Point mutations in a nanobody against a carrier domain-containing protein

The target is a carrier domain-containing protein, possibly a single domain of it: MASETLVHSADPVDQHLVTVLQGKFEVAPEDIRPAATLEDLGLDSLAAVELYVTLQEQWQVPLDDSEANIGLTVQQVRDTVHRLRADSAGQGGTA

The starting binder is a nanobody (VHH) of 120 residues: QWQLVESGGGLVQAGGSLRLSCTASGFTLGVYAVGWYRQTAGNEREWVALILSNGGTQYADSVKGRFTISRDNAKNTVYLQMNSLKPEDTAVYYCTALARPRGGPTEYYWGQGTPVTVSS

Predicted complex (target, then binder):
């Protein structure tokens, strides 16, 4: 079962990630699953850095581009963005 | 003005070596990811090598073991050492950095390219 693609997610981070992967990197939406690596999706190494930079700009989070590599999974990417958004919003606030 | 300038290309026989340089002016190159791409006529640009801001390096399978990317921050320059060159390495080589001017979007900055011809 190819369950749990991000395509139908209501989460804004997931929606943006799908848009970028489809638009910039021409990834088929059915392939965008949590366990898929960036390499599985056809990204080369600088494309992985470009993805991270694109996410940095959209979400204004301090993603570390030295951590961008094609072995990362979609799950790892989405979790990192969520964690950094929570860290940025949580200066004196709720998690 | 933020500029990247490639140099070091030329004509070389198969089996030979060249060192390409990519020097930035107007900004500090060492804080950004810097890559080399190459392009042959009628084809899309092909990624060749990457050096990350922390110094980590990555290579396309087609050049592993033959090409080495490095950085000299004192000279604001990234190098591509190309050894054991093959006719298939013939291309225009472009240096690029993913850089963000203060207050602006991150974007690719590209040099004008340096042509490399590997003859048999």
């Amino acid at each position: 079962m190819a369950s749990e693609t991000l395509v139908h997610s209501a989460d804004p981070v997931d929606q943006h990630l799908v848009t970028v992967l489809q638009g910039k990197f021409e990834v088929a939406p059915e392939d965008i699953r949590p366990a898929a690596t960036l390499e599985d999706l056809g990204l080369d190494s600088l494309a992985a850095v470009e993805l991270y930079v694109t996410l940095q700009e959209q979400w204004q989070v301090p993603l570390d581009d030295s951590e961008a590599n094609i072995g990362l999974t979609v799950q790892q990417v989405r979790d990192t963005v969520h964690r950094l958004r929570a860290d940025s919003a949580g200066q004196g606030g709720t998690a | 003005q933020w500029q990247l300038v490639e140099s070091g290309g030329g004509l070389v026989q198969a089996g030979g070596s060249l060192r390409l340089s990519c020097t930035a002016s107007g900004f500090t190159l060492g804080v950004y990811a810097v890559g080399w791409y190459r392009q042959t006529a009628g084809n899309e640009r092909e990624w060749v090598a990457l050096i990350l801001s922390n110094g980590g390096t990555q290579y396309a399978d087609s050049v592993k073991g033959r090409f080495t990317i490095s950085r000299d921050n004192a000279k604001n320059t990234v190098y591509l050492q190309m050894n054991s060159l093959k006719p298939e390495d013939t291309a225009v080589y472009y240096c690029t950095a993913l850089a963000r001017p203060r207050g602006g979007p991150t974007e690719y900055y590209w040099g004008q390219g340096t042509p490399v011809t590997v003859s048999s």

The site on the target is mostly helical. It offers the hydrophobic side chains of Leu46, Val49 and Val53, the hydroxyls of Ser45 and Ser66, and the acidic groups of Glu50, Glu57, Asp65 and the loop residue Asp44. The nanobody meets it with both its framework and its complementarity-determining loops (CDRs). Residues are numbered sequentially along each chain, not by an antibody scheme.

All structures and binding outcomes here are computed predictions, not measurements. Each trial makes one mutation in the baseline, the best design so far, which at first is the starting nanobody.

1. In the binder's CDR3, Thr106 rests against target Val53 and hydrogen bonds to target Glu57. Is the interaction likely to be reinforced by valine in place of Thr106? No, it is predicted to stay about as it is, and the baseline is unchanged. Valine gives up the hydrogen bond but still meets Val53. Its branched shape is nearly that of threonine, which suggests that fit matters more than the hydroxyl in this design.

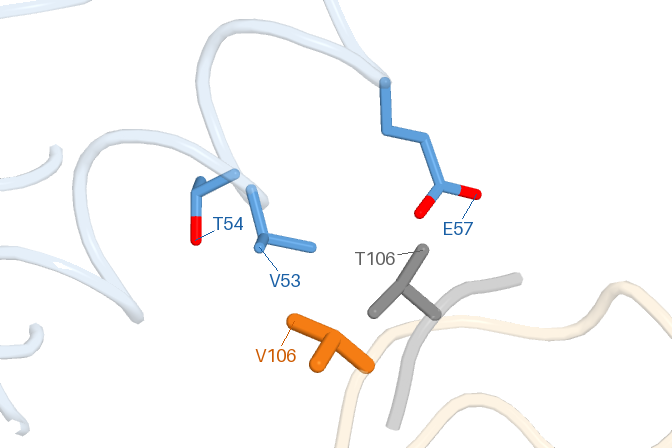
Valine (orange) in place of Thr106 (gray), with target Val53, Thr54 and Glu57 in blue. Throughout, dashed lines are the polar contacts of just the one model drawn; a bond that most other predictions lack is treated as absent in the text.

2. Gly35, in CDR1, only grazes target Leu46. Is binding enhanced by aspartate in place of Gly35? No, predicted binding is greatly diminished, and glycine stays. The variant has no reliable modelled position on the target, so its contacts are unknown. Plausibly there is little room for a side chain here, least of all a charged one beside a leucine.

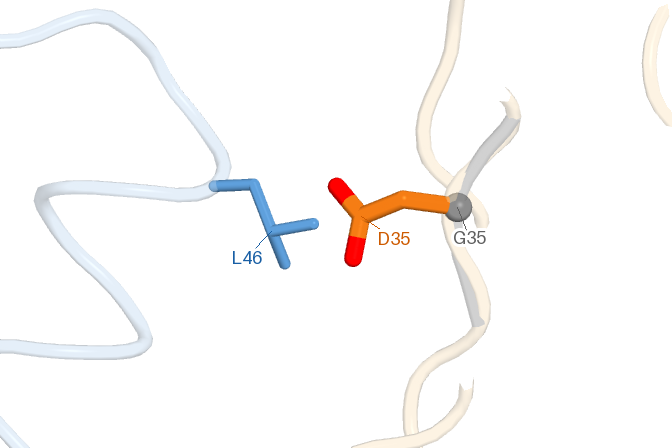
Aspartate in place of Gly35, laid onto the baseline's pose, with target Leu46.

3. Gln58, in CDR2, hydrogen bonds to target Ser45. How does predicted affinity change with leucine in place of Gln58? It falls sharply, and the mutation is dropped. No trustworthy arrangement of the complex emerges. Leucine has no polar group to offer the serine hydroxyl, so the lost hydrogen bond is a likely cause.

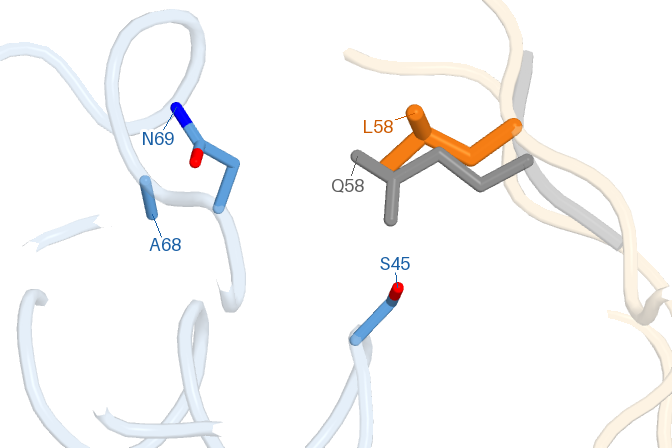
Leucine in place of Gln58, with target Ser45, Ala68 and Asn69.

4. Leu98, in CDR3, nestles against target Leu46, Val49 and Glu50. What does histidine in place of Leu98 do to complex formation? Complex formation is predicted to be strongly disfavoured, so leucine remains. The variant cannot be placed on the target with confidence. A flat, polar ring is probably a poor substitute for an aliphatic side chain on this largely hydrophobic stretch of helix.

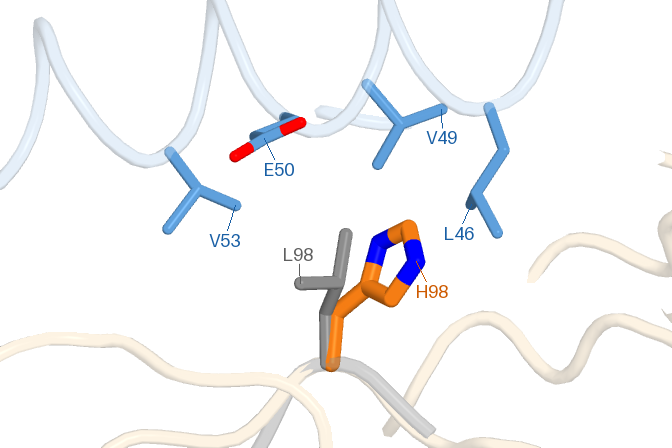
Histidine in place of Leu98, laid onto the baseline's pose, with target Leu46, Val49, Glu50 and Val53.

5. Tyr108, in CDR3, lies against target Leu46 and Glu50 and hydrogen bonds to the latter. Does arginine in place of Tyr108 make a better or a worse binder? A far better one, by prediction, and this variant becomes the baseline. Arginine keeps the packing against both residues and forms a salt bridge with Glu50, while binder Leu52 gains contact with target Val49. The likely advantage is that arginine's long stem still covers the leucine while its positive tip complements the glutamate.

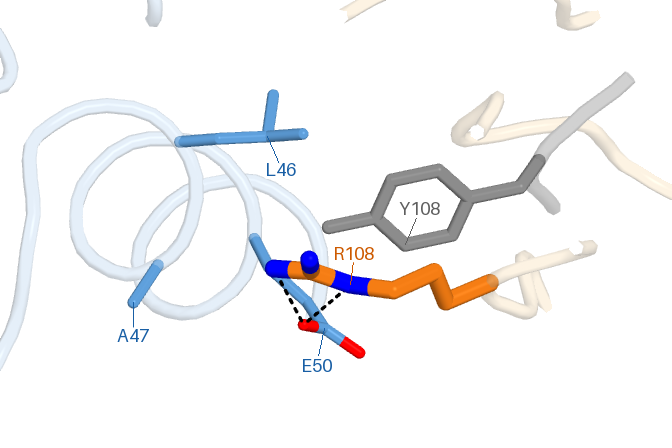
Arginine in place of Tyr108, with target Leu46, Ala47 and Glu50.

6. Ala33, in CDR1, lightly brushes target Leu46 and Val49. Is the interaction likely to be reinforced by glutamate in place of Ala33? No, it is predicted to be badly undermined, and alanine is kept. Glutamate presses against both residues and the binder shifts, with its Leu98 leaving target Leu46 and reaching target Val53. The longer, charged side chain seems to push the binder out of its seat on the hydrophobic patch.

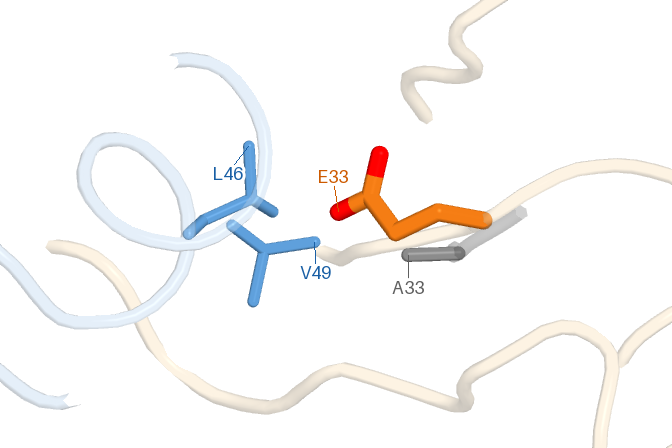
Glutamate in place of Ala33, with target Leu46 and Val49.

7. The baseline's Gln58 still hydrogen bonds to target Ser45. Is binding enhanced by histidine in place of Gln58? No, modelled binding is diminished, and glutamine stays. Histidine makes no consistent contact with the target. Polarity alone appears insufficient: the ring can form hydrogen bonds, but may lack the reach and flexibility that bring glutamine's amide to the serine.

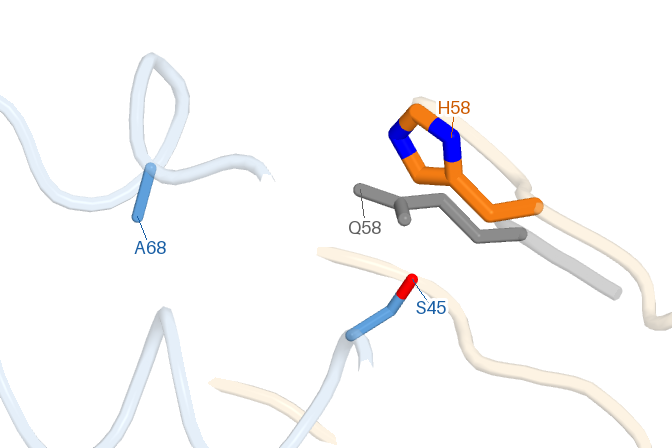
Histidine in place of Gln58, with target Ser45 and Ala68.

8. Binder Gly35 has only a marginal contact with target Leu46. How does predicted affinity change with tryptophan in place of Gly35? It falls steeply, and the baseline stands. The prediction yields no dependable bound structure. Since a small acid and a large aromatic both fare so poorly, lack of space is the simplest inference, with glycine letting Leu46 come close.

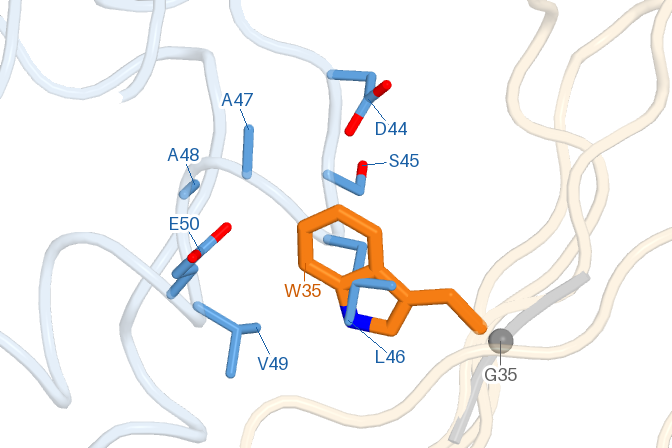
Tryptophan in place of Gly35, laid onto the baseline's pose, with target residues Asp44 through Glu50.

9. Leu52, in CDR2, sits against target Val49 and Ser66. What does phenylalanine in place of Leu52 do to complex formation? It is predicted to be disfavoured, and leucine is retained. The ring keeps both contacts and adds target Asp65. Elsewhere, binder Ala33 meets target Val49, binder Thr96 meets target Leu46, and binder Asn54 hydrogen bonds to target Ser66. These gains do not explain the decline, and they show that more contacts need not mean a better design.

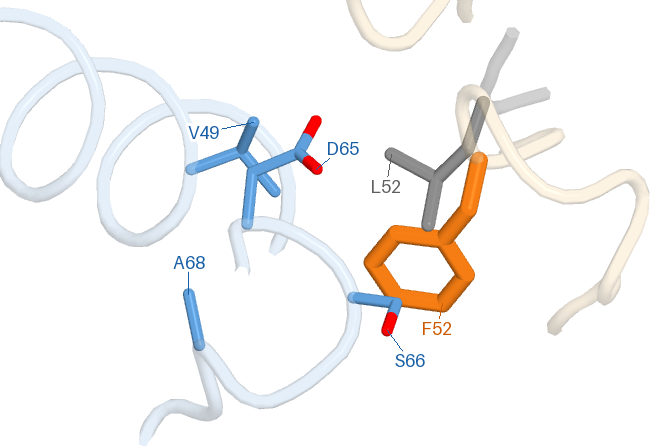
Phenylalanine in place of Leu52, with target Val49, Asp65, Ser66 and Ala68.

10. Tyr32, in CDR1, leans on target Val53. Does phenylalanine in place of Tyr32 make a better or a worse binder? A worse one is predicted, so tyrosine stays. The ring still meets Val53, and the contacts leave the result unexplained. The hydroxyl is the only chemical difference, so it may suit the polar surroundings of that valine.

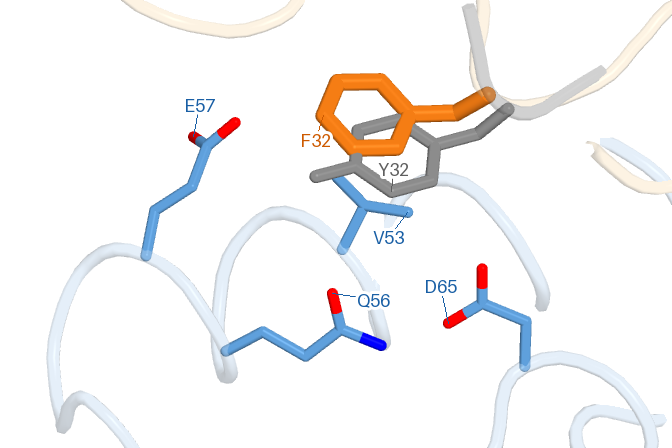
Phenylalanine in place of Tyr32, with target Val53, Gln56, Glu57 and Asp65.

11. Binder Leu98 fits against target Leu46, Val49 and Glu50. Is the interaction likely to be reinforced by asparagine in place of Leu98? No, it is expected to be severely undermined, and the mutation is set aside. How this variant would sit on the target is uncertain. Asparagine resembles leucine in outline but is polar, which points to hydrophobic character as the need here.

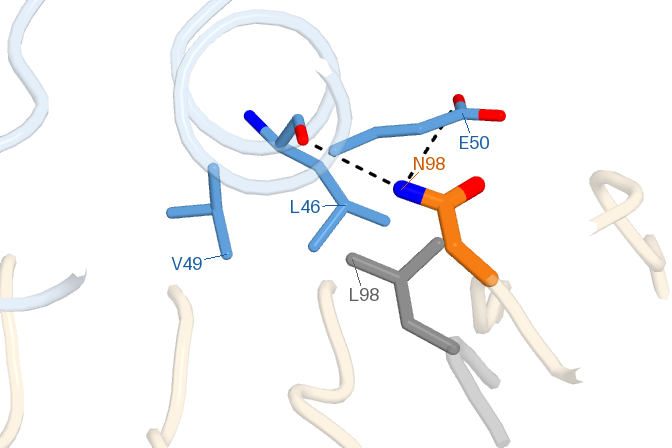
Asparagine in place of Leu98, with target Leu46, Val49 and Glu50.

12. Asn54, in CDR2, just reaches target Ser66. Is binding enhanced by histidine in place of Asn54? No, predicted binding is essentially unaltered, and the baseline keeps asparagine. Histidine hydrogen bonds to target Asp65, which binder Leu52 now also touches. A hydrogen bond at the edge of an interface may gain little over the bonds to water that it replaces.

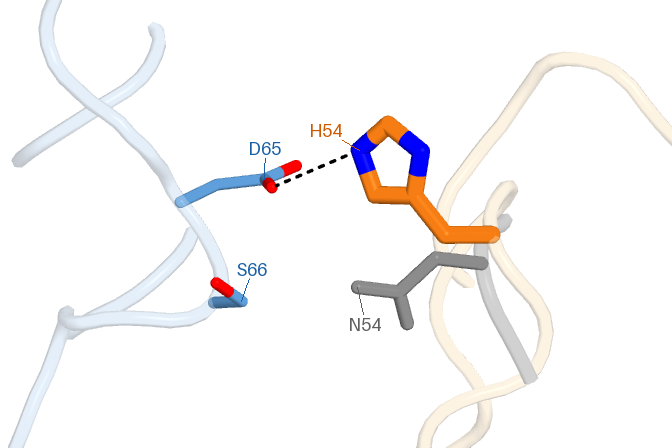
Histidine in place of Asn54, with target Asp65 and Ser66.

13. In the current baseline, Thr106 touches target Val53 and holds target Glu57 through both backbone and side-chain hydrogen bonding. How does predicted affinity change with methionine in place of Thr106? It falls, and threonine remains. Methionine lies across target Glu50 and Val53 but loses the bonding to Glu57, which pairs with binder Tyr32 instead. A long, flexible side chain probably seats this part of CDR3 less well than a short, branched one.

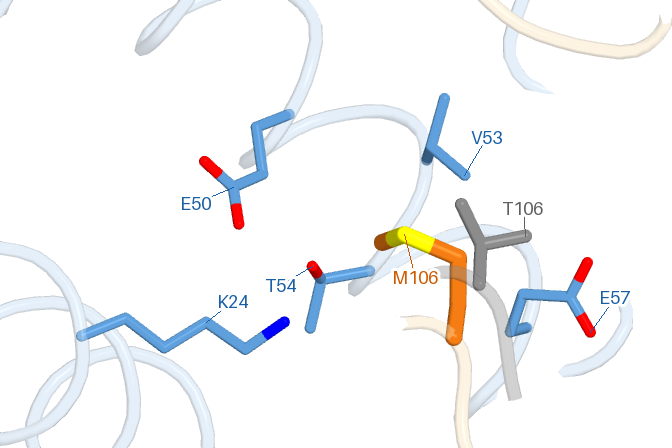
Methionine in place of Thr106, with target Lys24, Glu50, Val53, Thr54 and Glu57.

14. Given those same contacts with target Val53 and Glu57, what does alanine in place of Thr106 do to complex formation? It is predicted to be disfavoured, and the baseline is unchanged. Backbone hydrogen bonding to Glu57 survives, but the side-chain bond and the Val53 contact are gone. Binder Ala33 gains packing against target Val49, as does binder Thr96 against target Leu46. Alanine seems too small to cover Val53, which valine did without penalty in the starting design.

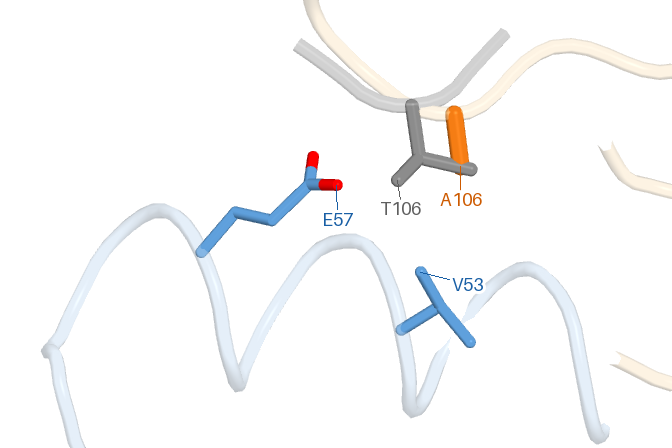
Alanine in place of Thr106, with target Val53 and Glu57.

15. Ser53, in the binder's CDR2, has no lasting contact with the target. Does proline in place of Ser53 make a better or a worse binder? A better one is predicted, and proline joins Arg108 in the baseline. It only skims target Asp65, so direct contact hardly explains the gain. Proline restricts the backbone and may hold CDR2 in a shape suited to the target.

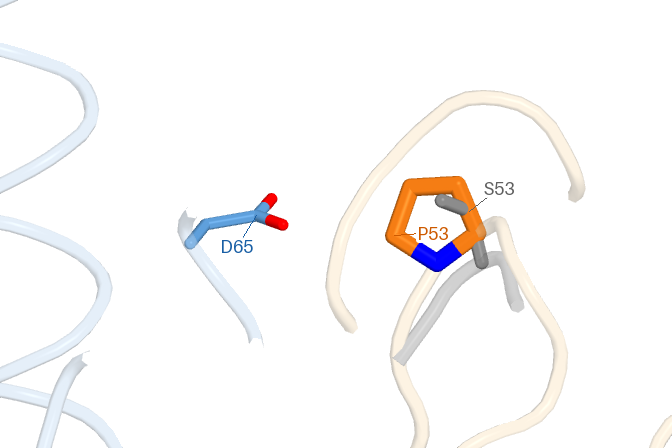
Proline in place of binder Ser53, with target Asp65.

16. Binder Ala33 remains in faint contact with target Leu46 and Val49. Is the interaction likely to be reinforced by tryptophan in place of Ala33? No, it is predicted to be heavily undermined, and alanine stays. Tryptophan lies against target Val49 and Asp65 and hydrogen bonds to the aspartate, but binder Leu52 loses its hold on Val49. The large ring probably makes its own contacts at the expense of the surrounding fit.

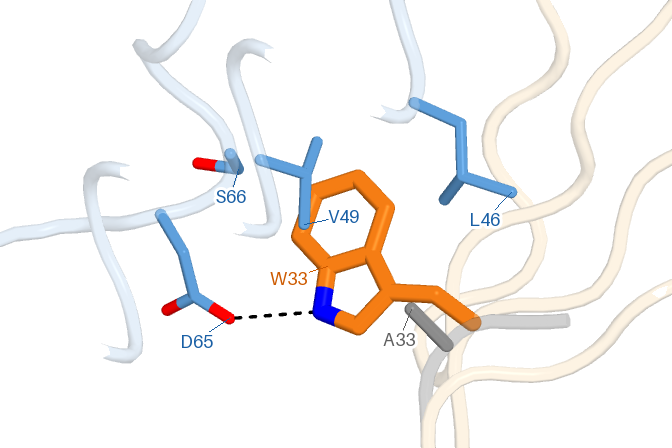
Tryptophan in place of Ala33, with target Leu46, Val49, Asp65 and Ser66.

17. With Pro53 and Arg108 in the binder, Leu98 still contacts target Leu46, Val49 and Glu50. Is binding enhanced by histidine in place of Leu98 in this setting? No, computed binding is again greatly diminished, and leucine is kept. As in trial 4, no convincing bound arrangement appears. The gains elsewhere apparently cannot offset a polar residue at the hydrophobic centre.

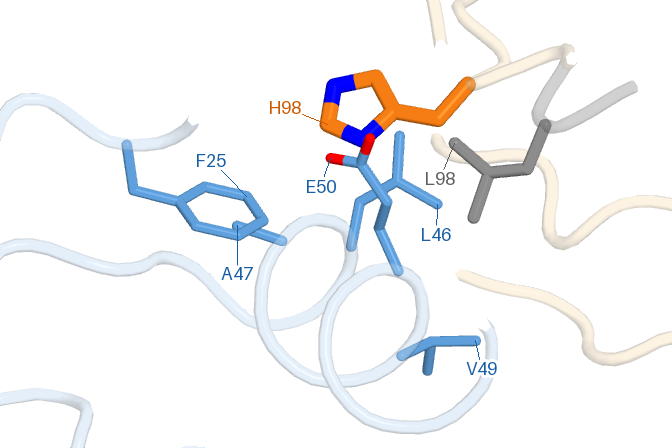
Histidine in place of Leu98, with target Phe25, Leu46, Ala47, Val49 and Glu50.

18. The methyl group of binder Ala33 sits at the fringe of target Leu46 and Val49. How does predicted affinity change with phenylalanine in place of Ala33? It falls a long way, and the mutation is not kept. The ring meets target Val49 and Asp65, while binder Thr106 loses a backbone hydrogen bond to target Lys24. Acidic and aromatic replacements both do badly here, so bulk is the likely common problem.

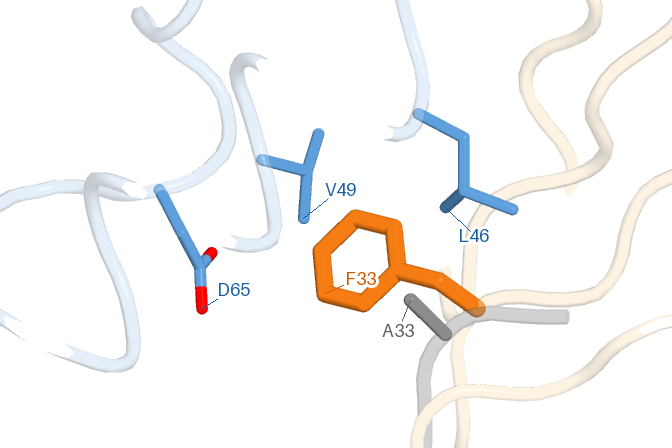
Phenylalanine in place of Ala33, with target Leu46, Val49 and Asp65.

19. Binder Thr106 has backbone hydrogen bonding with target Lys24 and Glu57, while its side chain bonds to Glu57 and touches target Val53. What does phenylalanine in place of Thr106 do to complex formation? It is predicted to be disfavoured, and threonine stays. Phenylalanine retains only the Val53 contact, and binder Arg100 no longer rests against Glu57. The ring may be too large to let CDR3 settle closely.

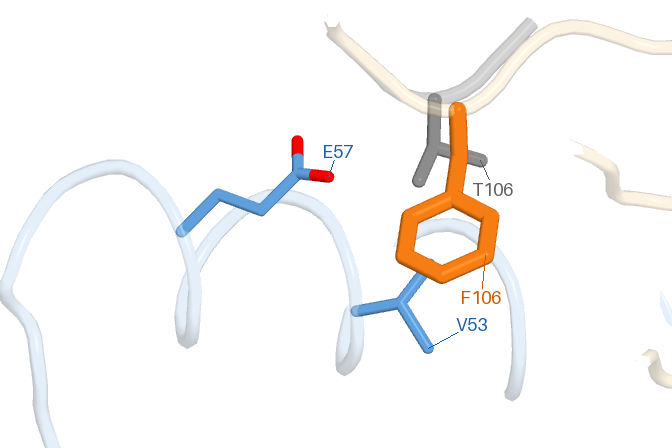
Phenylalanine in place of Thr106, with target Val53 and Glu57.

The best design overall carries proline in place of Ser53 and arginine in place of Tyr108. It is predicted to bind far better than the starting nanobody, and its interface is modelled with confidence.

Its sequence is: QWQLVESGGGLVQAGGSLRLSCTASGFTLGVYAVGWYRQTAGNEREWVALILPNGGTQYADSVKGRFTISRDNAKNTVYLQMNSLKPEDTAVYYCTALARPRGGPTERYWGQGTPVTVSS

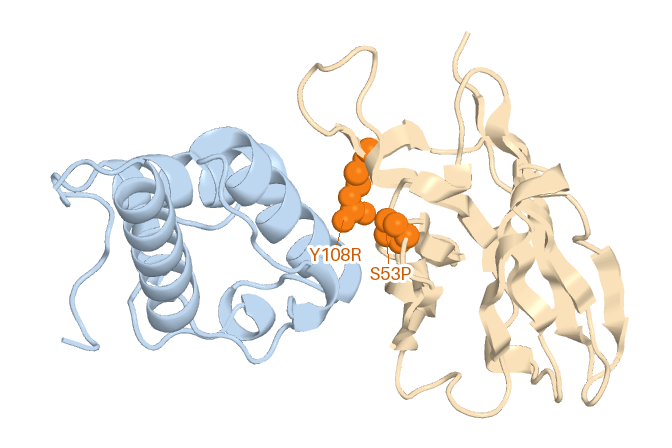
The whole final complex, with the target in pale blue, the binder in pale orange, and the side chains of Pro53 and Arg108 as orange spheres.

For this target, the predictions favour a snug hydrophobic centre bordered by positive charge. Binder Leu98 covers target Leu46 and Val49, supported by Leu50 and Leu52 in the binder's CDR2, while framework Tyr37 and Trp47 meet the target's Asp44 to Leu46 stretch. Binder Arg108 and Arg100 form salt bridges with target Glu50 and Glu57 respectively. The roles of binder Tyr37, Trp47, Leu50 and Arg100 rest on modelled contacts alone, since no trial changes them.

Around that centre, the predictions favour glutamine at binder position 58 to reach target Ser45, a compact branched residue such as threonine at 106, tyrosine at 32 and proline at 53. They disfavour larger side chains at binder Ala33 and Gly35, polar replacements for Leu98, and phenylalanine at 52. A position that hardly touches the target is not necessarily a gap to fill: beside target Leu46 and Val49, small residues appear to be what lets the rest of the binder fit.